How does a protein grip a helical surface where acidic side chains crowd beside arginines and exposed hydrocarbon? Each charge it covers needs a partner to replace water, while the oily patches need nonpolar company. That is the problem this ESAT-6-like protein sets a nanobody. The structures and binding effects we will discuss, however believable, are computed and have not been measured.

Here is the target: MATDDQPLNVVPDAVTAVGRRAYDIAQQLKSGSIALDREVQALFDTWKGSAADAYREGWDDMQDGAMKAWDALTDLASKLGVSASTLRDQDTSNAAPISSLQLD

And here is the starting nanobody: QVQLQESGGGLVQAGGSLRLSCTTSGFNSNRYVISWFRQAPGEEREFVGAIIPRYGLIDYADSVKGRFTISRDNAKNTFYLQMNSLKTEDTAVYYCAARRDWDYDVSDYEYYDYWGQGTQVTVSS

Numbering runs sequentially along each chain, without an antibody scheme. At the outset, binder R31, R54 and R100 form salt bridges with acids around target D60, and binder Y55 lies against target I34, D37 and M67. Binder I52, L57 and V106 gather around target I98, while binder D101 and D103 sit near target D45.

We begin with I52L and L57P in the binder's CDR2 and R100S in CDR3. Predicted binding is much weaker. The parent, our best design so far, uses these positions to cover target I98 and pair with target D60. The variant cannot be placed reliably, so lost charge pairing and a backbone strained by proline are only possible explanations.

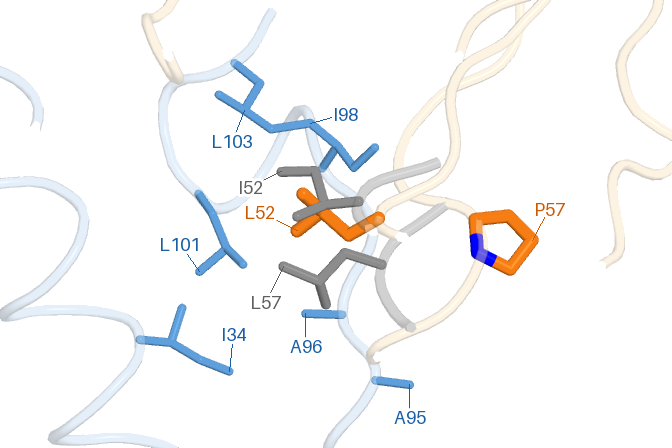
L57P and I52L are overlaid on the parent's pose near target I98 and L101, with old side chains gray, new ones orange and target residues blue. Here and below, any dashes link polar atoms that lie close in one sampled model; the description keeps to bonds found in a majority of the models.

Now take R99I and D103S, both in CDR3, which are predicted to improve binding. Position 99 has no lasting target contact before or after. Serine 103 still touches target A42, adds a backbone-mediated hydrogen bond with target R38, and removes a negative charge beside target D45. Less repulsion plausibly helps, although neither mutation is tested alone. Both enter the parent.

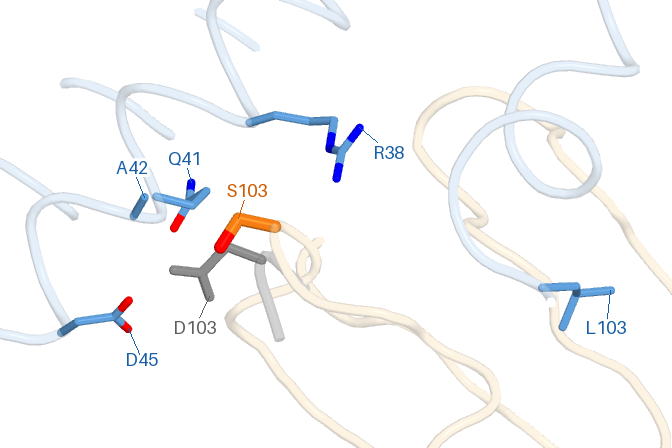
D103S is shown with target R38, A42 and D45.

R54Y, Y55W and Y104H bring a large predicted loss. In the parent, R54 pairs with target D37, D60 and D64, Y55 hydrogen-bonds to target D37 and Q63, and Y104 to target D45. No dependable complex emerges, but the new rings may be poor substitutes for that charge and those hydroxyls.

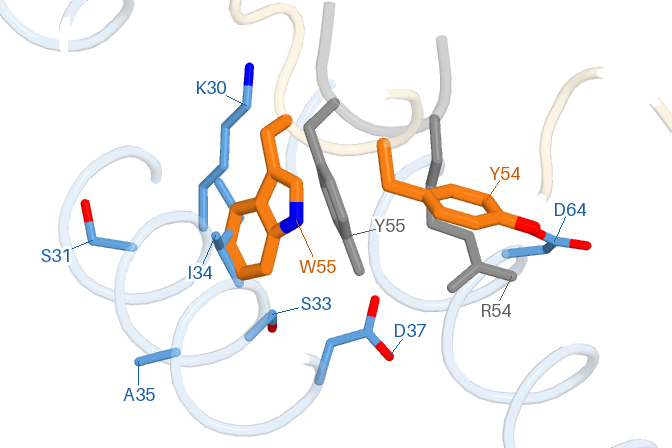
R54Y and Y55W are overlaid on the parent's pose near target I34, D37 and D64.

With R31W in CDR1, plus Y55R and D59N, predicted binding is far weaker. The variant gives up an arginine facing target E57, D61 and D64, a ring against target I34 and M67, and an aspartate bonded to target S99. Its placement is uncertain, and we cannot apportion the blame.

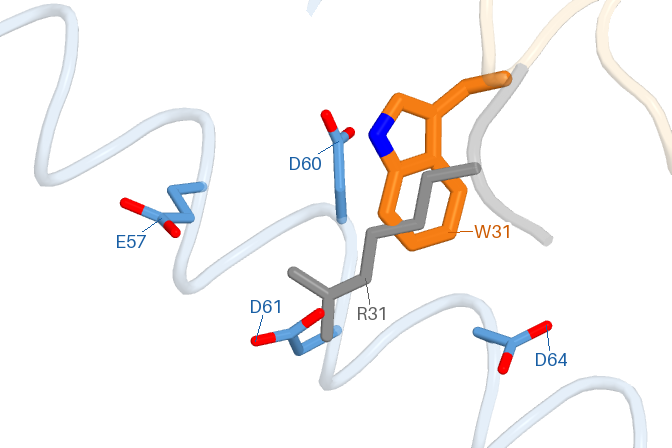
R31W appears beside target E57, D60, D61 and D64.

Consider I58T, D101N and Y104K, which are predicted to boost binding. Position 58 only grazes the target either way. Asparagine 101 replaces a like charge near target D45 with a hydrogen bond to it, and also bonds to the backbone of target Q41. Lysine 104 turns a hydrogen bond with target D45 into a salt bridge. Better charge matching is the likely explanation, and all three carry forward.

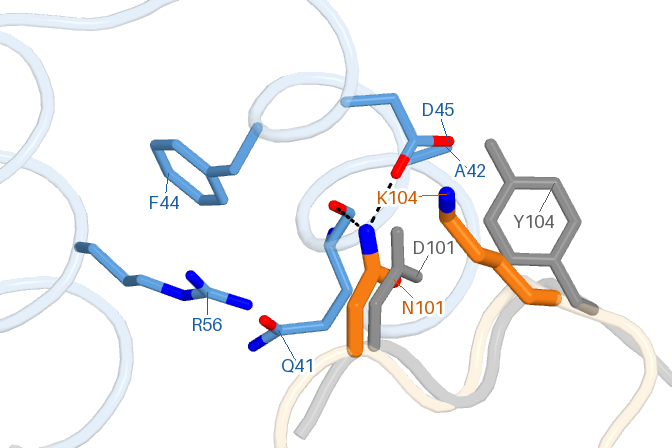
D101N and Y104K are shown with target Q41, D45 and R56.

At those same positions, T58F, N101W and K104L are predicted to impair binding severely. Tryptophan and leucine remove the amide and amine that engage target D45, perhaps leaving that acid poorly accommodated. There is no trustworthy bound structure to confirm this.

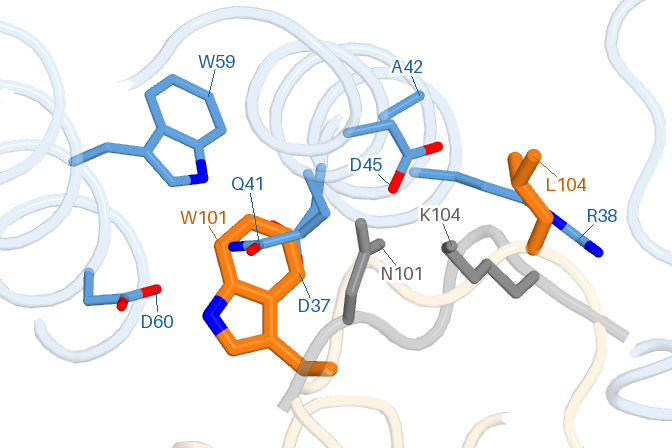
N101W and K104L are overlaid on the parent's pose near target Q41 and D45.

R31K, Y55R and D59G produce a steep predicted loss, with the binding geometry unresolved. Lysine preserves the charge at 31, but arginine lacks the ring that rests on target I34 and M67, and glycine has no side chain to offer target S99. Either change could matter.

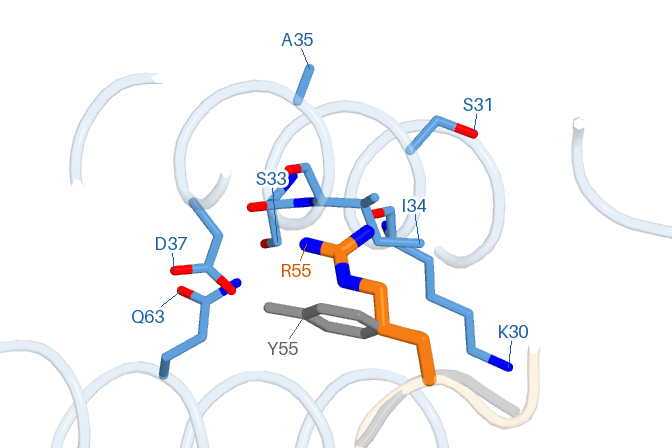
Y55R is overlaid on the parent's pose near target I34, D37 and Q63.

What about R54L, L57H and R100K? They are predicted to diminish binding greatly. Histidine 57 adds contacts with target I34 and A96, and lysine 100 keeps the bridge to target D60 while losing target E57. Leucine 54 still touches target Q63 and M67 but forms no salt bridges. Packing, it seems, does not make up for the missing charge pairs.

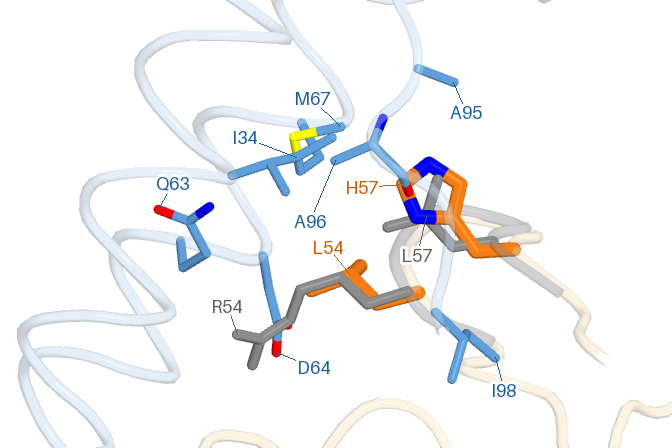
R54L and L57H appear with target I34, Q63, M67 and A96.

For Y55N, W102G and K104W, predicted binding is much weaker. These remove the aromatic rings lying against target I34 and D37, along with the lysine paired with target D45. Lost packing may contribute, though the new contacts cannot be established.

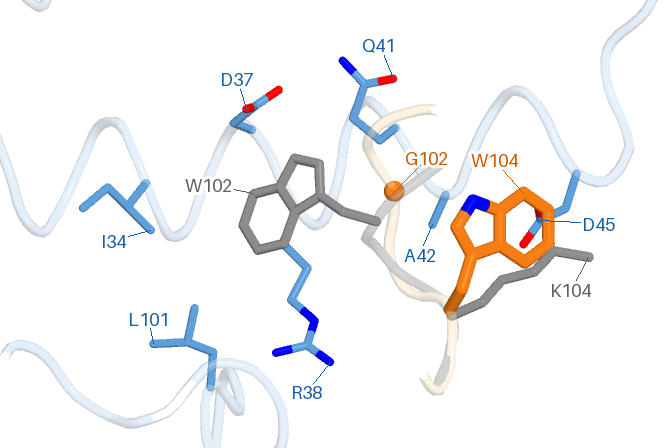
W102G and K104W are overlaid on the parent's pose near target D37, R38 and D45.

R31T with L57V gives a large predicted loss. Valine still meets target I98, and threonine still touches target D60, but the salt bridges of R31 disappear. Elsewhere, binder R100, N101 and W102 lose polar contacts, while binder N28 gains a hydrogen bond to target D64. The pair does not tell us which mutation is responsible.

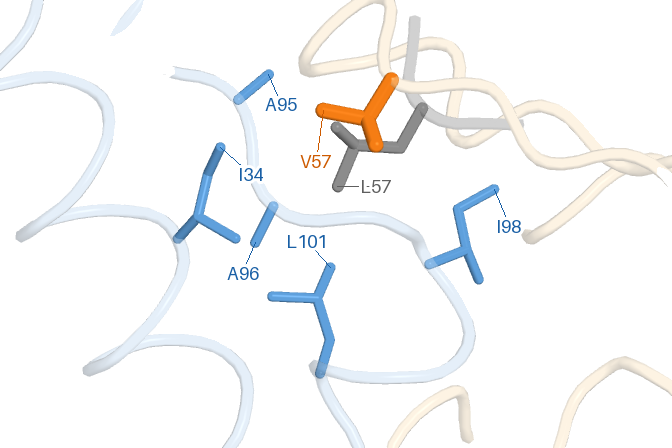
L57V is shown among target I34, I98 and L101.

Now R31N with W102N: predicted binding is stronger, and both join the parent. The salt bridges at 31 vanish here too, so their loss alone cannot explain the previous result. Asparagine 102 trades tryptophan's broad packing for a backbone-mediated hydrogen bond with target R38. Binder N30 now bonds to target D64, and binder R54 settles against target D60 and D64 while releasing target D37. That rearrangement may compensate, but the contacts do not clearly explain the gain.

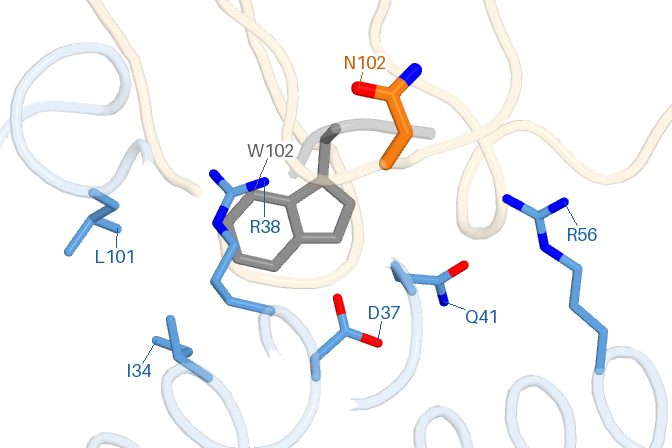
W102N appears with target I34, D37, R38 and Q41.

Y55N and N102L are predicted to impair binding sharply, leaving no convincing bound arrangement. In the parent, N102 engages target R38, while Y55 combines packing with hydrogen bonds to target D37 and Q63. A small asparagine at 55 probably cannot do both jobs, although the leucine may also hurt.

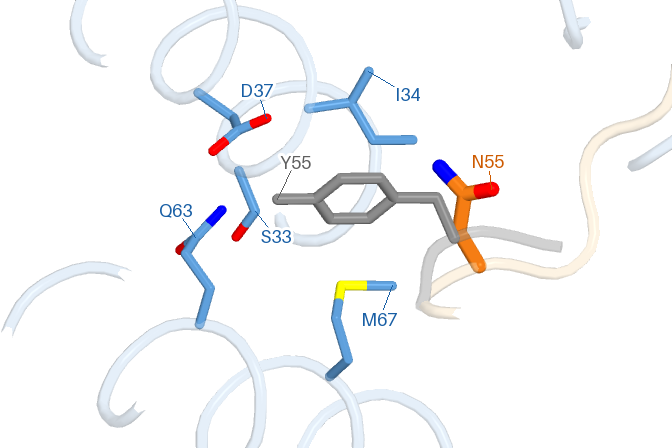
Y55N is overlaid on the parent's pose near target I34, D37, Q63 and M67.

With R54Y, D59T and R100D, the predicted loss is large. Both arginines pairing with target D60 go, and the side chain bonded to target S99 changes. An aspartate at 100 could repel target D60, though the variant's position is too uncertain to say.

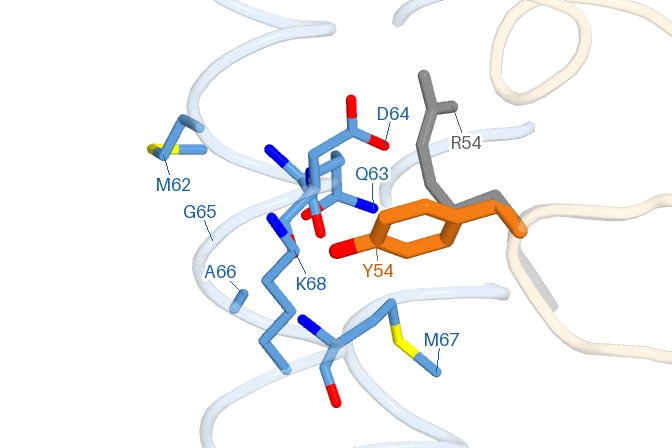
R54Y is overlaid on the parent's pose near target Q63, D64 and M67.

D59M and N101I are predicted to diminish binding. Methionine lets go of target I98 and S99, while isoleucine keeps a backbone hydrogen bond with target R56 but loses the bond to target D37. The nanobody shifts, separating binder I52 from target I98. New contacts form elsewhere, apparently without repaying those losses.

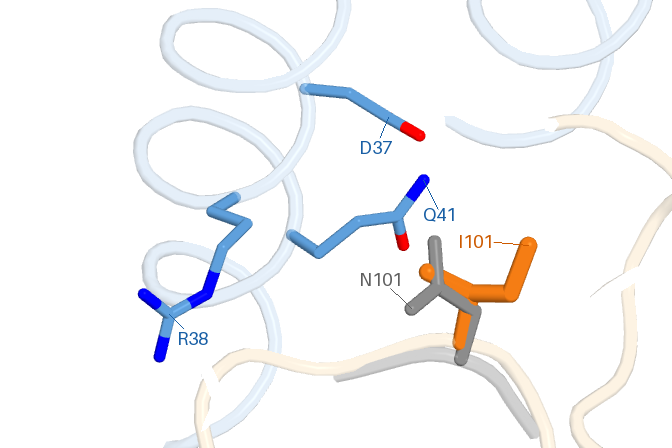
N101I is shown beside target D37, R38 and Q41.

I51L and D105Y make predicted binding weaker. The original residues merely brush target I98 and Q102, respectively, and their replacements hold no lasting contact. The effect may be indirect, since binder R54 loses packing against target D60 and D64, and binder D59 loses a hydrogen bond to target S99.

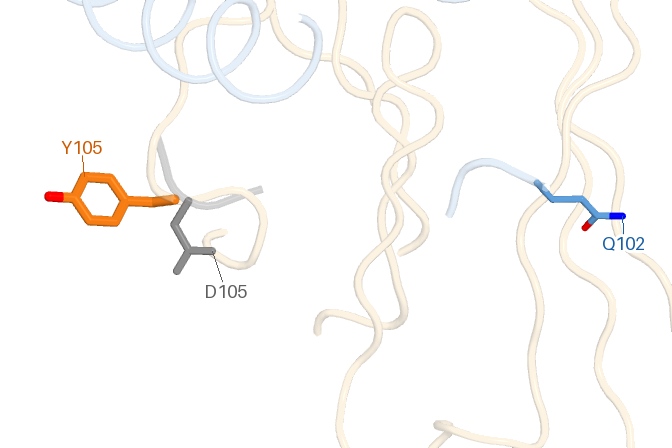
D105Y appears with target Q102.

Take Y55R, R100Q and N101D, which yield a large predicted loss. They remove the ring against target M67 and the charge paired with target D60, and put an acid where asparagine bonds to target D37. Repulsion there is plausible, but we have no reliable complex to inspect.

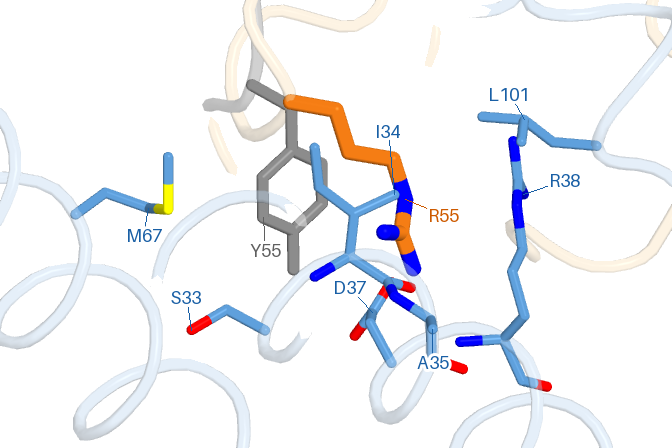
Y55R is overlaid on the parent's pose near target I34, D37 and M67.

The best design overall therefore carries R31N, I58T, R99I, D101N, W102N, D103S and Y104K. Its predicted binding is far stronger than the starting nanobody's, with moderate confidence in the modelled interface.

Its sequence is: QVQLQESGGGLVQAGGSLRLSCTTSGFNSNNYVISWFRQAPGEEREFVGAIIPRYGLTDYADSVKGRFTISRDNAKNTFYLQMNSLKTEDTAVYYCAAIRNNSKDVSDYEYYDYWGQGTQVTVSS

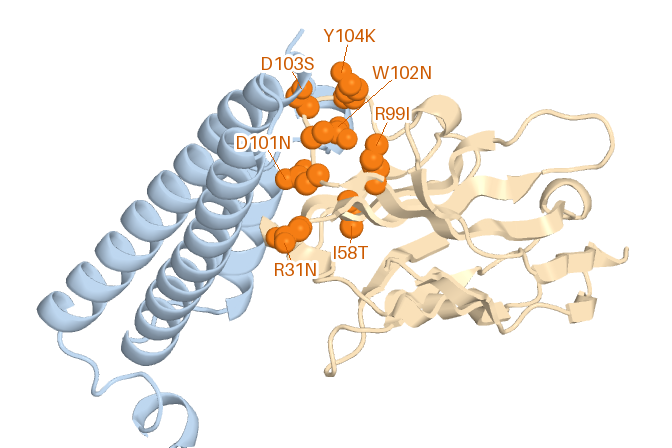
The final complex shows the target in pale blue and the binder in pale orange, with side chains that differ from the start as orange spheres.

So what does this target want? The predictions favor arginines at binder 54 and 100 facing the acids around target D60, and a tyrosine at binder 55 that both packs and hydrogen-bonds. They favor aliphatic side chains at binder 52, 57 and 106 against the patch of target I34, I98 and L101, with binder D59 bonding to target S99.

In CDR3, they favor compact, neutral polar residues at 101 through 103. Binder 31 accepts asparagine, at least alongside N102. Lysine 104 arrives with a predicted gain, although its salt bridge is absent from the final interface.

The predictions discourage acids at binder 101 and 103, hydrophobic replacements at 101, and giving up binder R54, Y55, D59 or R100. Because every variant combines mutations, these preferences remain inferences about residues working together.